Q: How does a nanobody grip a site that mixes exposed hydrophobic side chains, loop backbone and many acidic groups? The target is an HTH gntR-type domain-containing protein from Actinomycetes.

Target sequence: MTLDPDISTPLWRQLVDVLVARIEDGTYRKGGRLPSEVSLQQEFGVARGTVRHALQHLVAEGIAETTNGKGTYVRP

Starting nanobody: QVQLVESGGGLVQAGGSLRLSCAASRRTFSIDEMAWFRQAPGKEREFVAKIEWSDGSTTYGDSVKGRFTISRDNAEYLVYLQMDSLKPEDTAVYYCAAYERDTSGGIFRPRIYWGQGTQVTVSS

Computed backbone of the complex, before any changes:
């Protein structure tokens, strides 16, 4: 999905909103792994820092958790 | 509102080729982008390729770049995925997706539509 850099909503927030919507519709299962940072960069065409910011926000909100060497997972 | 129907999946030997198709039913919907995703058993759904409807620009995931080609039929709202040099690792259910972006008022409100998927099996 291509994000919109020309609106006031920051790209990292737009990415969070897409990822949350995909968790809510079951595209990403609870307890399941989220896409890698590389895969997210490729799909959304955004910088690495934008992807990391979005994932860090999901972790900070308690929606996701990071497992060292295993990636980021949706909390059950 | 928007219905997506994938076809063209099947069983193929490694090194072979398949062509997937996705048809979008037209009602009152305006598509901004279409994409292919795939999901292997025990894995999460991953991005494969996308095509922007306005200018036809394409993007590929690294695992398929150089082997897969996304293309479209503008008049019929058809999207294709030509899959060449297939590997056992390409075995998955392939999903078509369509994106409608709504950014009116400076608020990001995307809509995503998913197809039911088509199975691709690549045997060694």
């Amino acid at each position: 999905m291509t994000l919109d850099p020309d609106i006031s909503t920051p790209l990292w927030r737009q990415l969070v909103d897409v990822l949350v919507a995909r968790i809510e519709d079951g595209t990403y299962r609870k307890g399941g792994r989220l896409p890698s940072e590389v895969s997210l960069q490729q799909e959304f065409g955004v910088a690495r820092g934008t992807v990391r910011h979005a994932l860090q926000h999901l972790v900070a909100e308690g929606i996701a958790e990071t497992t060292n060497g295993k990636g980021t997972y949706v909390r059950p | 509102q928007v219905q997506l129907v994938e076809s063209g999946g099947g069983l193929v030997q490694a090194g072979g080729s398949l062509r997937l198709s996705c048809a979008a039913s037209r009602r009152t919907f305006s598509i901004d982008e279409m994409a292919w995703f795939r999901q292997a058993p025990g894995k999460e759904r991953e991005f494969v390729a996308k095509i922007e409807w306005s200018d036809g620009s394409t993007t590929y995931g690294d695992s398929v770049k150089g082997r897969f080609t996304i293309s479209r039929d503008n008049a019929e709202y058809l999207v294709y995925l030509q899959m060449d040099s297939l590997k056992p690792e390409d075995t998955a259910v392939y999903y078509c997706a369509a994106y409608e972006r709504d950014t009116s008022g400076g608020i990001f409100r995307p809509r995503i539509y998913w197809g039911q998927g088509t199975q691709v099996t690549v045997s060694s």

A: It has to cover the greasy surface while giving polar groups partners to replace the water they lose. All structures and changes in binding here come from computation, not from measurement. Numbering runs sequentially along each chain, without an antibody scheme.

Q: The starting nanobody is our reference. What do its substitutions E33D in CDR1 and E52D in CDR2 do?

A: The variant is expected to be a much weaker binder. Binder E33 hydrogen-bonds to the backbone of target M1 and T2, while E52 only grazes T2. Aspartate keeps the charge with less reach, but no reliable pose emerges to show whether that matters.

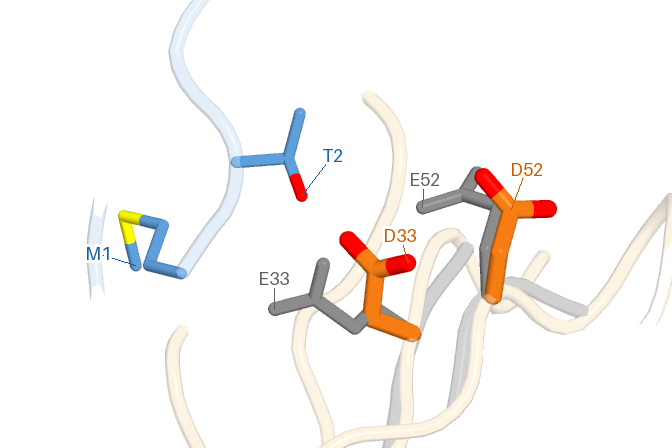
E33D and E52D are overlaid on the reference pose by target M1 and T2, with old side chains gray, new ones orange and target residues blue. Only one of the repeated predictions is pictured each time, with dashes for its possible hydrogen bonds; the discussion ignores those that don't recur across predictions.

Q: What about T103D and I107P in CDR3?

A: A far weaker binder is expected, with no dependable pose. Binder T103 hydrogen-bonds to target D4 and rests against D4 and I7, whereas I107 hardly meets the target. Aspartate may repel D4, and proline may distort the loop.

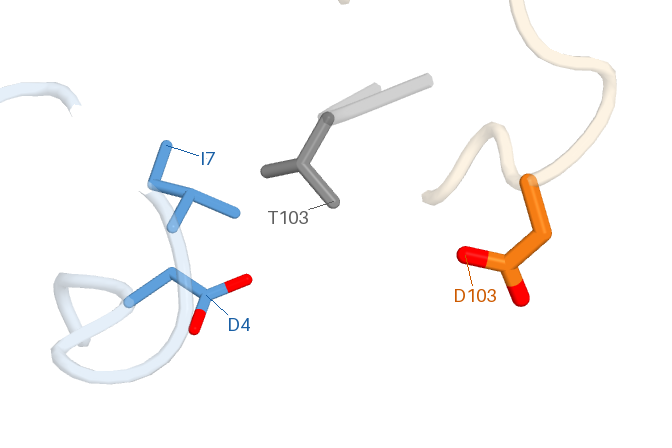
T103D is overlaid on the reference pose beside target D4 and I7.

Q: And R101Y with F108Y, also in CDR3?

A: This is expected to be a much weaker binder. Binder R101 lies against target T2, and F108 nestles among target L3, I7, Q14 and V18. A hydroxyl could be costly in that largely hydrophobic patch, though the variant's placement is too uncertain to tell.

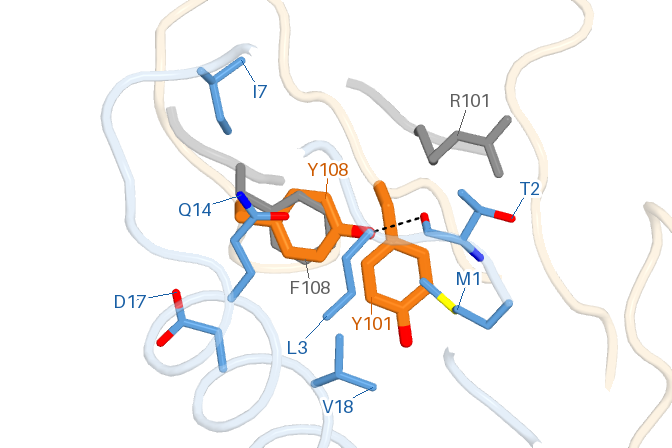
F108Y and R101Y appear with target residues including T2, L3, I7 and V18.

Q: How do Y99F and R101D fare in that loop?

A: They are expected to make a far weaker binder, without a trustworthy pose. Binder Y99 touches target M1 and hydrogen-bonds to target R22 and E43. Phenylalanine lacks the hydroxyl for such bonds, while R101D reverses a charge near an acidic surface.

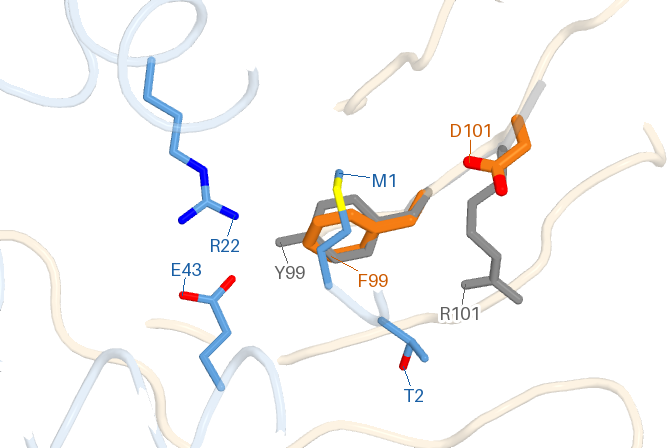
R101D and Y99F are superimposed on the reference pose near target M1, T2, R22 and E43.

Q: What happens with E33D in CDR1 and P110L in CDR3?

A: The result is expected to be a stronger binder, and becomes the reference. Binder P110 touches only target M1, but leucine also reaches V18, plausibly burying more hydrophobic surface. Binder D33 keeps the bond to M1's backbone and loses those to T2.

The pose also shifts. Binder D32 now touches target M1 and bonds to T2's backbone, and framework F37 moves from target E43 to D25. Binder R45 and F47 release target T27 and Q42, respectively. Neither substitution can take sole credit.

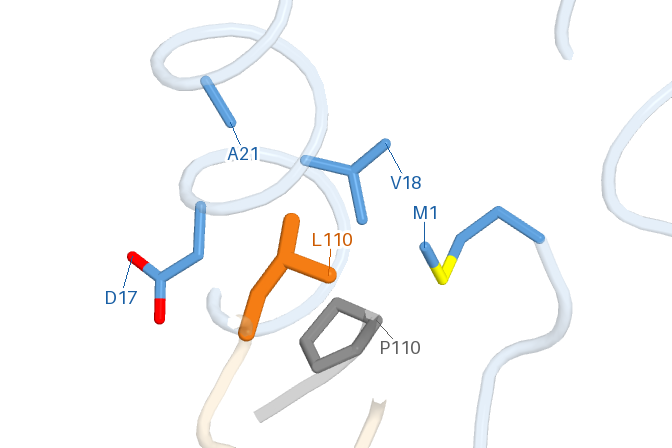
P110L is shown with target M1, D17, V18 and A21.

Q: What follows from Y99N and T103I in CDR3?

A: Expect a much weaker binder. In the new reference, binder Y99 touches target M1 and hydrogen-bonds to D25. Asparagine may be too short for this, and isoleucine lacks threonine's hydroxyl for target D4. The new contacts cannot be assigned reliably.

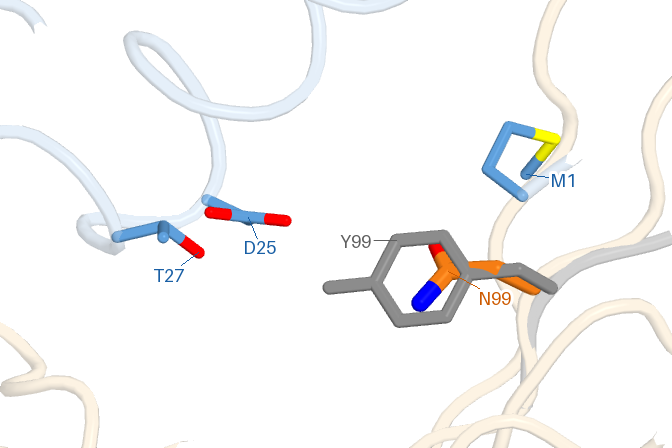
Y99N is overlaid on the reference pose near target M1, D25 and T27.

Q: Suppose the step is D33S in CDR1 with Y99L in CDR3?

A: That is expected to give a far weaker binder, of uncertain placement. Serine removes the carboxylate that bonds to target M1's backbone, and leucine's side chain cannot hydrogen-bond to target D25. Either loss could matter.

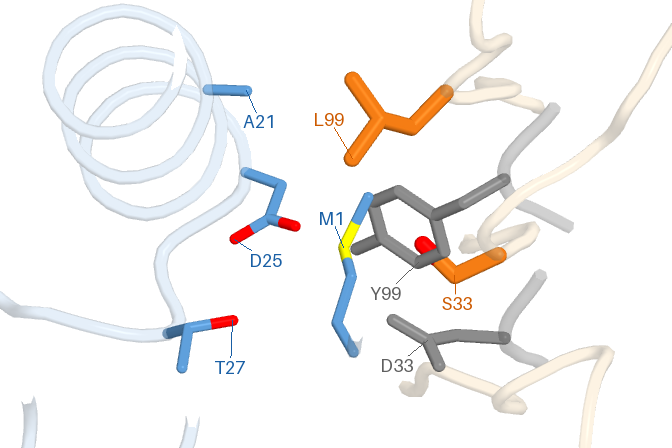
Y99L and D33S appear with target M1, A21, D25 and T27.

Q: What of F108T and I112Y in CDR3?

A: A much weaker binder is expected. Binder F108 spans target L3, T9, Q14, D17 and V18, while I112 just brushes target A21 and D25. Threonine probably cannot cover the ring's patch, although there is no credible pose to confirm it.

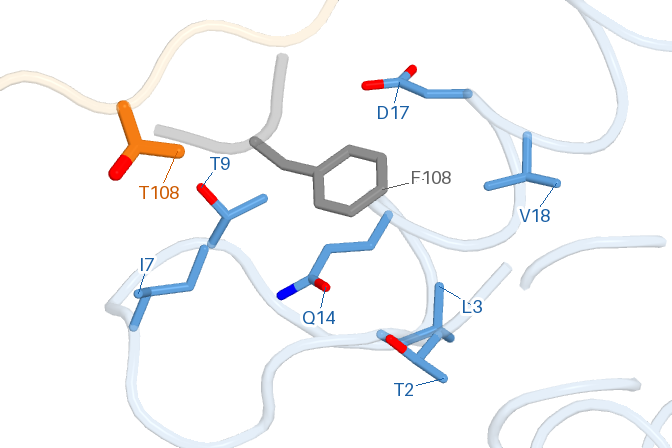
F108T is set on the reference pose among target residues including L3, Q14, D17 and V18.

Q: And D32S in CDR1 with E52D in CDR2?

A: This pair is expected to yield a stronger binder, and is carried forward as the reference. Binder S32 still touches target M1 but gives up the bond to T2's backbone. Binder D52 keeps the bond to M1's backbone without glutamate's close approach to target E43. Reduced repulsion is a reasonable inference, and either substitution could contribute.

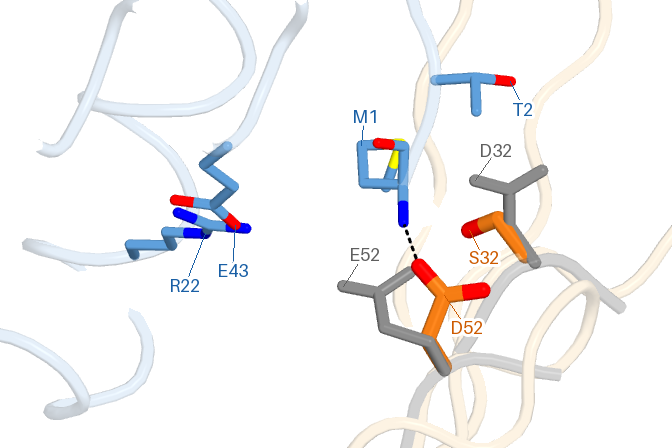
D32S and E52D are shown with target M1, T2, R22 and E43.

Q: How about D52L in CDR2 and T103Y in CDR3?

A: The variant is expected to be a far weaker binder, and its pose is unresolved. Leucine cannot reproduce aspartate's bond to target M1, and tyrosine may be too bulky where threonine fits against target D4 and I7.

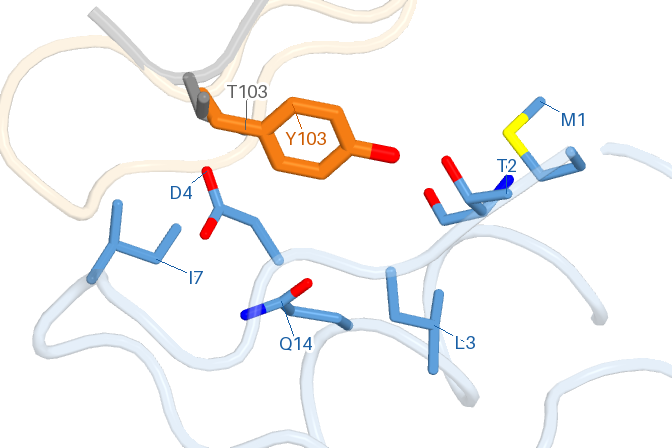
T103Y is overlaid on the reference pose near target residues including L3, D4 and I7.

Q: What do S32G in CDR1 and T103P in CDR3 give?

A: A much weaker binder is the expectation, with no convincing pose. Glycine deletes the side chain touching target M1. Proline removes the hydroxyl available to target D4 and restricts the backbone, so loop shape may suffer too.

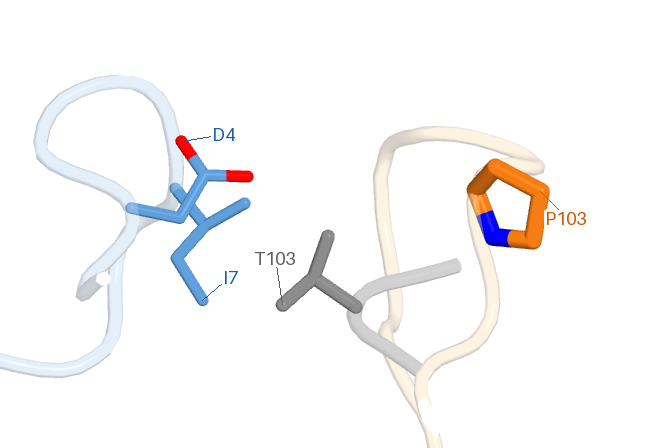
T103P is placed on the reference pose beside target D4 and I7.

Q: And G106R with F108H in CDR3?

A: Together they are expected to make a far weaker binder. Binder G106 bonds through its backbone to target T9, an approach that arginine might obstruct. Histidine is more polar than phenylalanine and may suit target L3 and V18 poorly. The new arrangement remains uncertain.

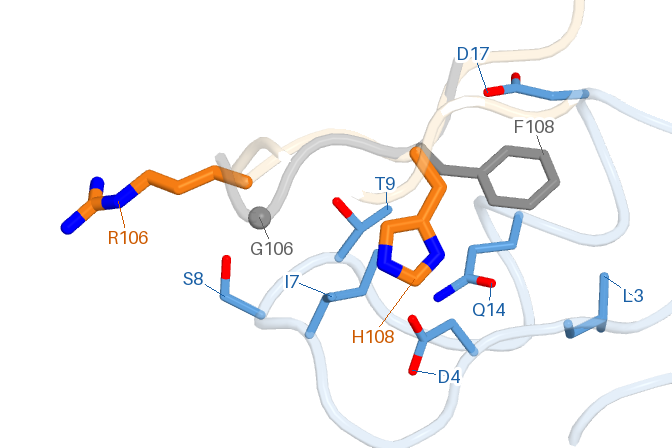
F108H and G106R are overlaid on the reference pose near target residues including L3, T9 and Q14.

Q: What comes of I107N and L110Y in CDR3?

A: This is expected to be a much weaker binder. Binder position 107 skims target I7 and T9 either way. Y110 keeps target M1 and V18 and adds A21, while binder F108 gains M1 and I112 gains A21. However, binder S32 and D33 lose M1, including D33's hydrogen bond. The larger ring may gain packing at the cost of CDR1's hold.

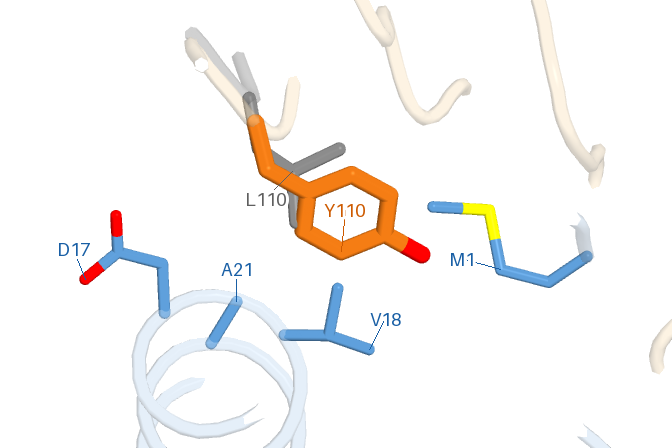
L110Y appears with target M1, D17, V18 and A21.

Q: Where do T103F and F108H in CDR3 lead?

A: To what is expected to be a far weaker binder, lacking a reliable pose. Phenylalanine offers target D4 no side-chain hydrogen bond, while histidine brings polarity to target L3 and V18. Both may be mismatched to their surroundings.

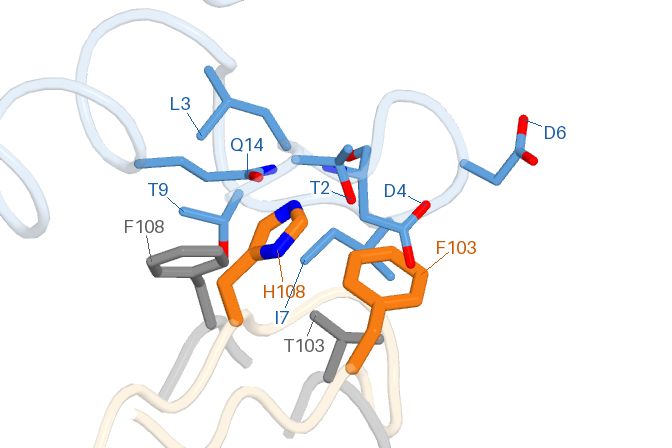
F108H and T103F are superimposed on the reference pose near target residues including L3, D4, I7 and Q14.

Q: What about G106H and F108S in the same loop?

A: Expect a much weaker binder. Histidine may crowd the backbone contact with target T9, and serine offers little to cover target L3 and V18. The variant cannot be placed with confidence.

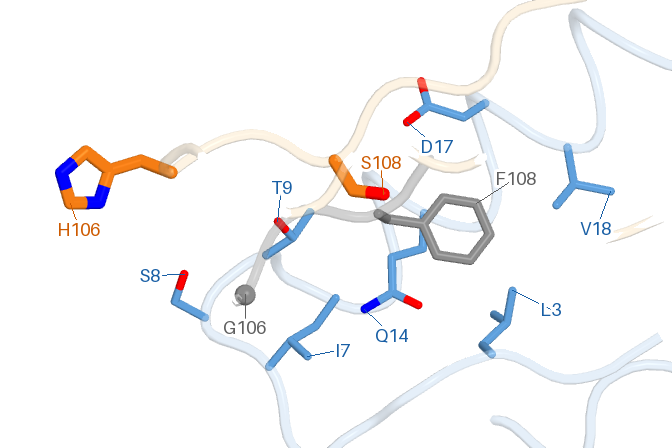
F108S and G106H are shown with target residues including L3, T9, Q14 and V18.

Q: And S32W in CDR1 with F108E in CDR3?

A: A far weaker binder is expected, with no settled pose. Tryptophan may crowd target M1 where serine fits. Glutamate would put a negative charge against hydrophobic residues and near target D17.

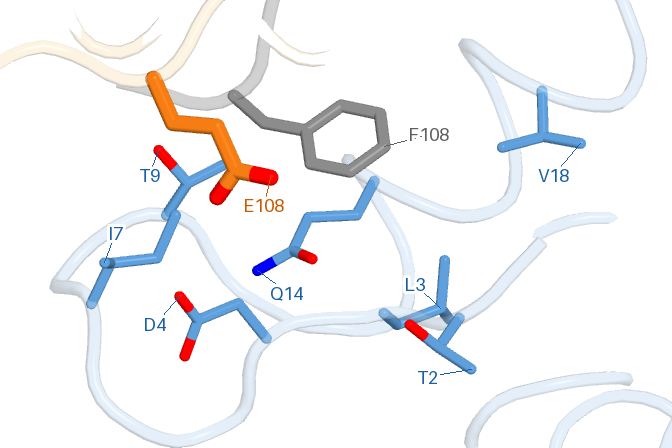
F108E is overlaid on the reference pose among target residues including L3, I7, Q14 and V18.

Q: How does the step with D52E in CDR2 and L110P in CDR3 turn out?

A: Restoring these starting residues is expected to produce a much weaker binder. Proline may forfeit leucine's contact with target V18, and glutamate may revive repulsion with target E43, but no dependable pose shows either.

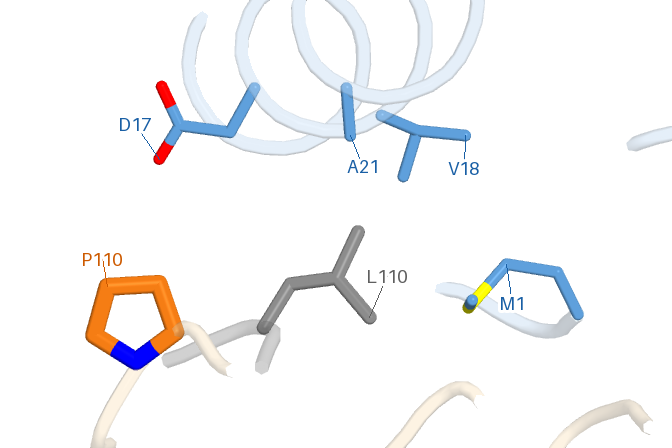
L110P is set on the reference pose beside target M1, D17, V18 and A21.

Q: What do Y99L and I112R in CDR3 do?

A: The variant is expected to be a weaker binder. Binder I112 rests on target D25, whereas arginine forms salt bridges with target E24 and D25 and bonds to A21's backbone. But binder L99 trades tyrosine's bond to D25 for contact with target M1. Binder D33 and L110 both lose M1, with L110 gaining target D17. The salt bridges apparently do not repay those losses.

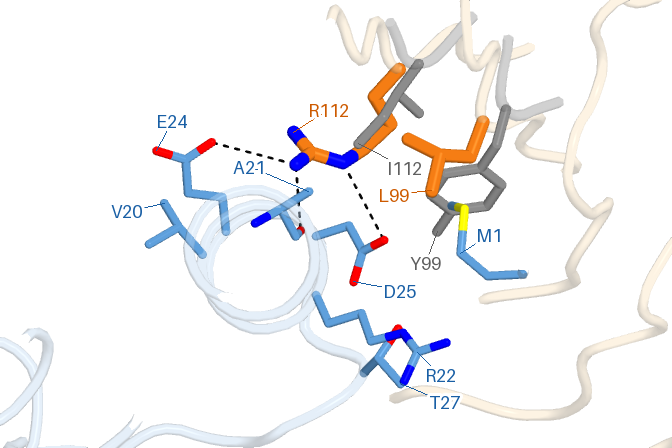
I112R and Y99L appear with target residues including M1, A21, E24 and D25.

Q: Which design is best overall?

A: The one carrying D32S, E33D, E52D and P110L. It is expected to be a much stronger binder than the start, with moderate confidence in its modelled interface.

Final sequence: QVQLVESGGGLVQAGGSLRLSCAASRRTFSISDMAWFRQAPGKEREFVAKIDWSDGSTTYGDSVKGRFTISRDNAEYLVYLQMDSLKPEDTAVYYCAAYERDTSGGIFRLRIYWGQGTQVTVSS

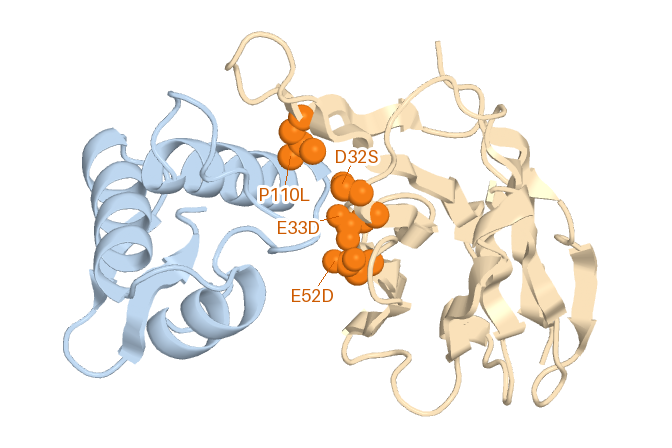
The whole final complex shows the target in pale blue and the binder in pale orange, with side chains that differ from the start as orange spheres.

Q: What does this target want from a binder?

A: The predictions favor surrounding target M1, with short carboxylates at binder positions 33 and 52 bonding to its backbone, serine at 32 alongside, and leucine at 110 bridging to target V18. Context matters, since those two aspartates alone are strongly disfavored in the starting nanobody.

In CDR3, they favor phenylalanine at 108 against target L3 and V18, threonine at 103 for target D4, glycine at 106 beside target T9, and tyrosine at 99 for target D25, which binder framework residues F37, R45 and W114 also contact.

They disfavor polar replacements at 108, losing the hydroxyl at 99 or 103, and gaining contacts at the expense of those with target M1. Because substitutions come in pairs, each of these single-position preferences remains an inference.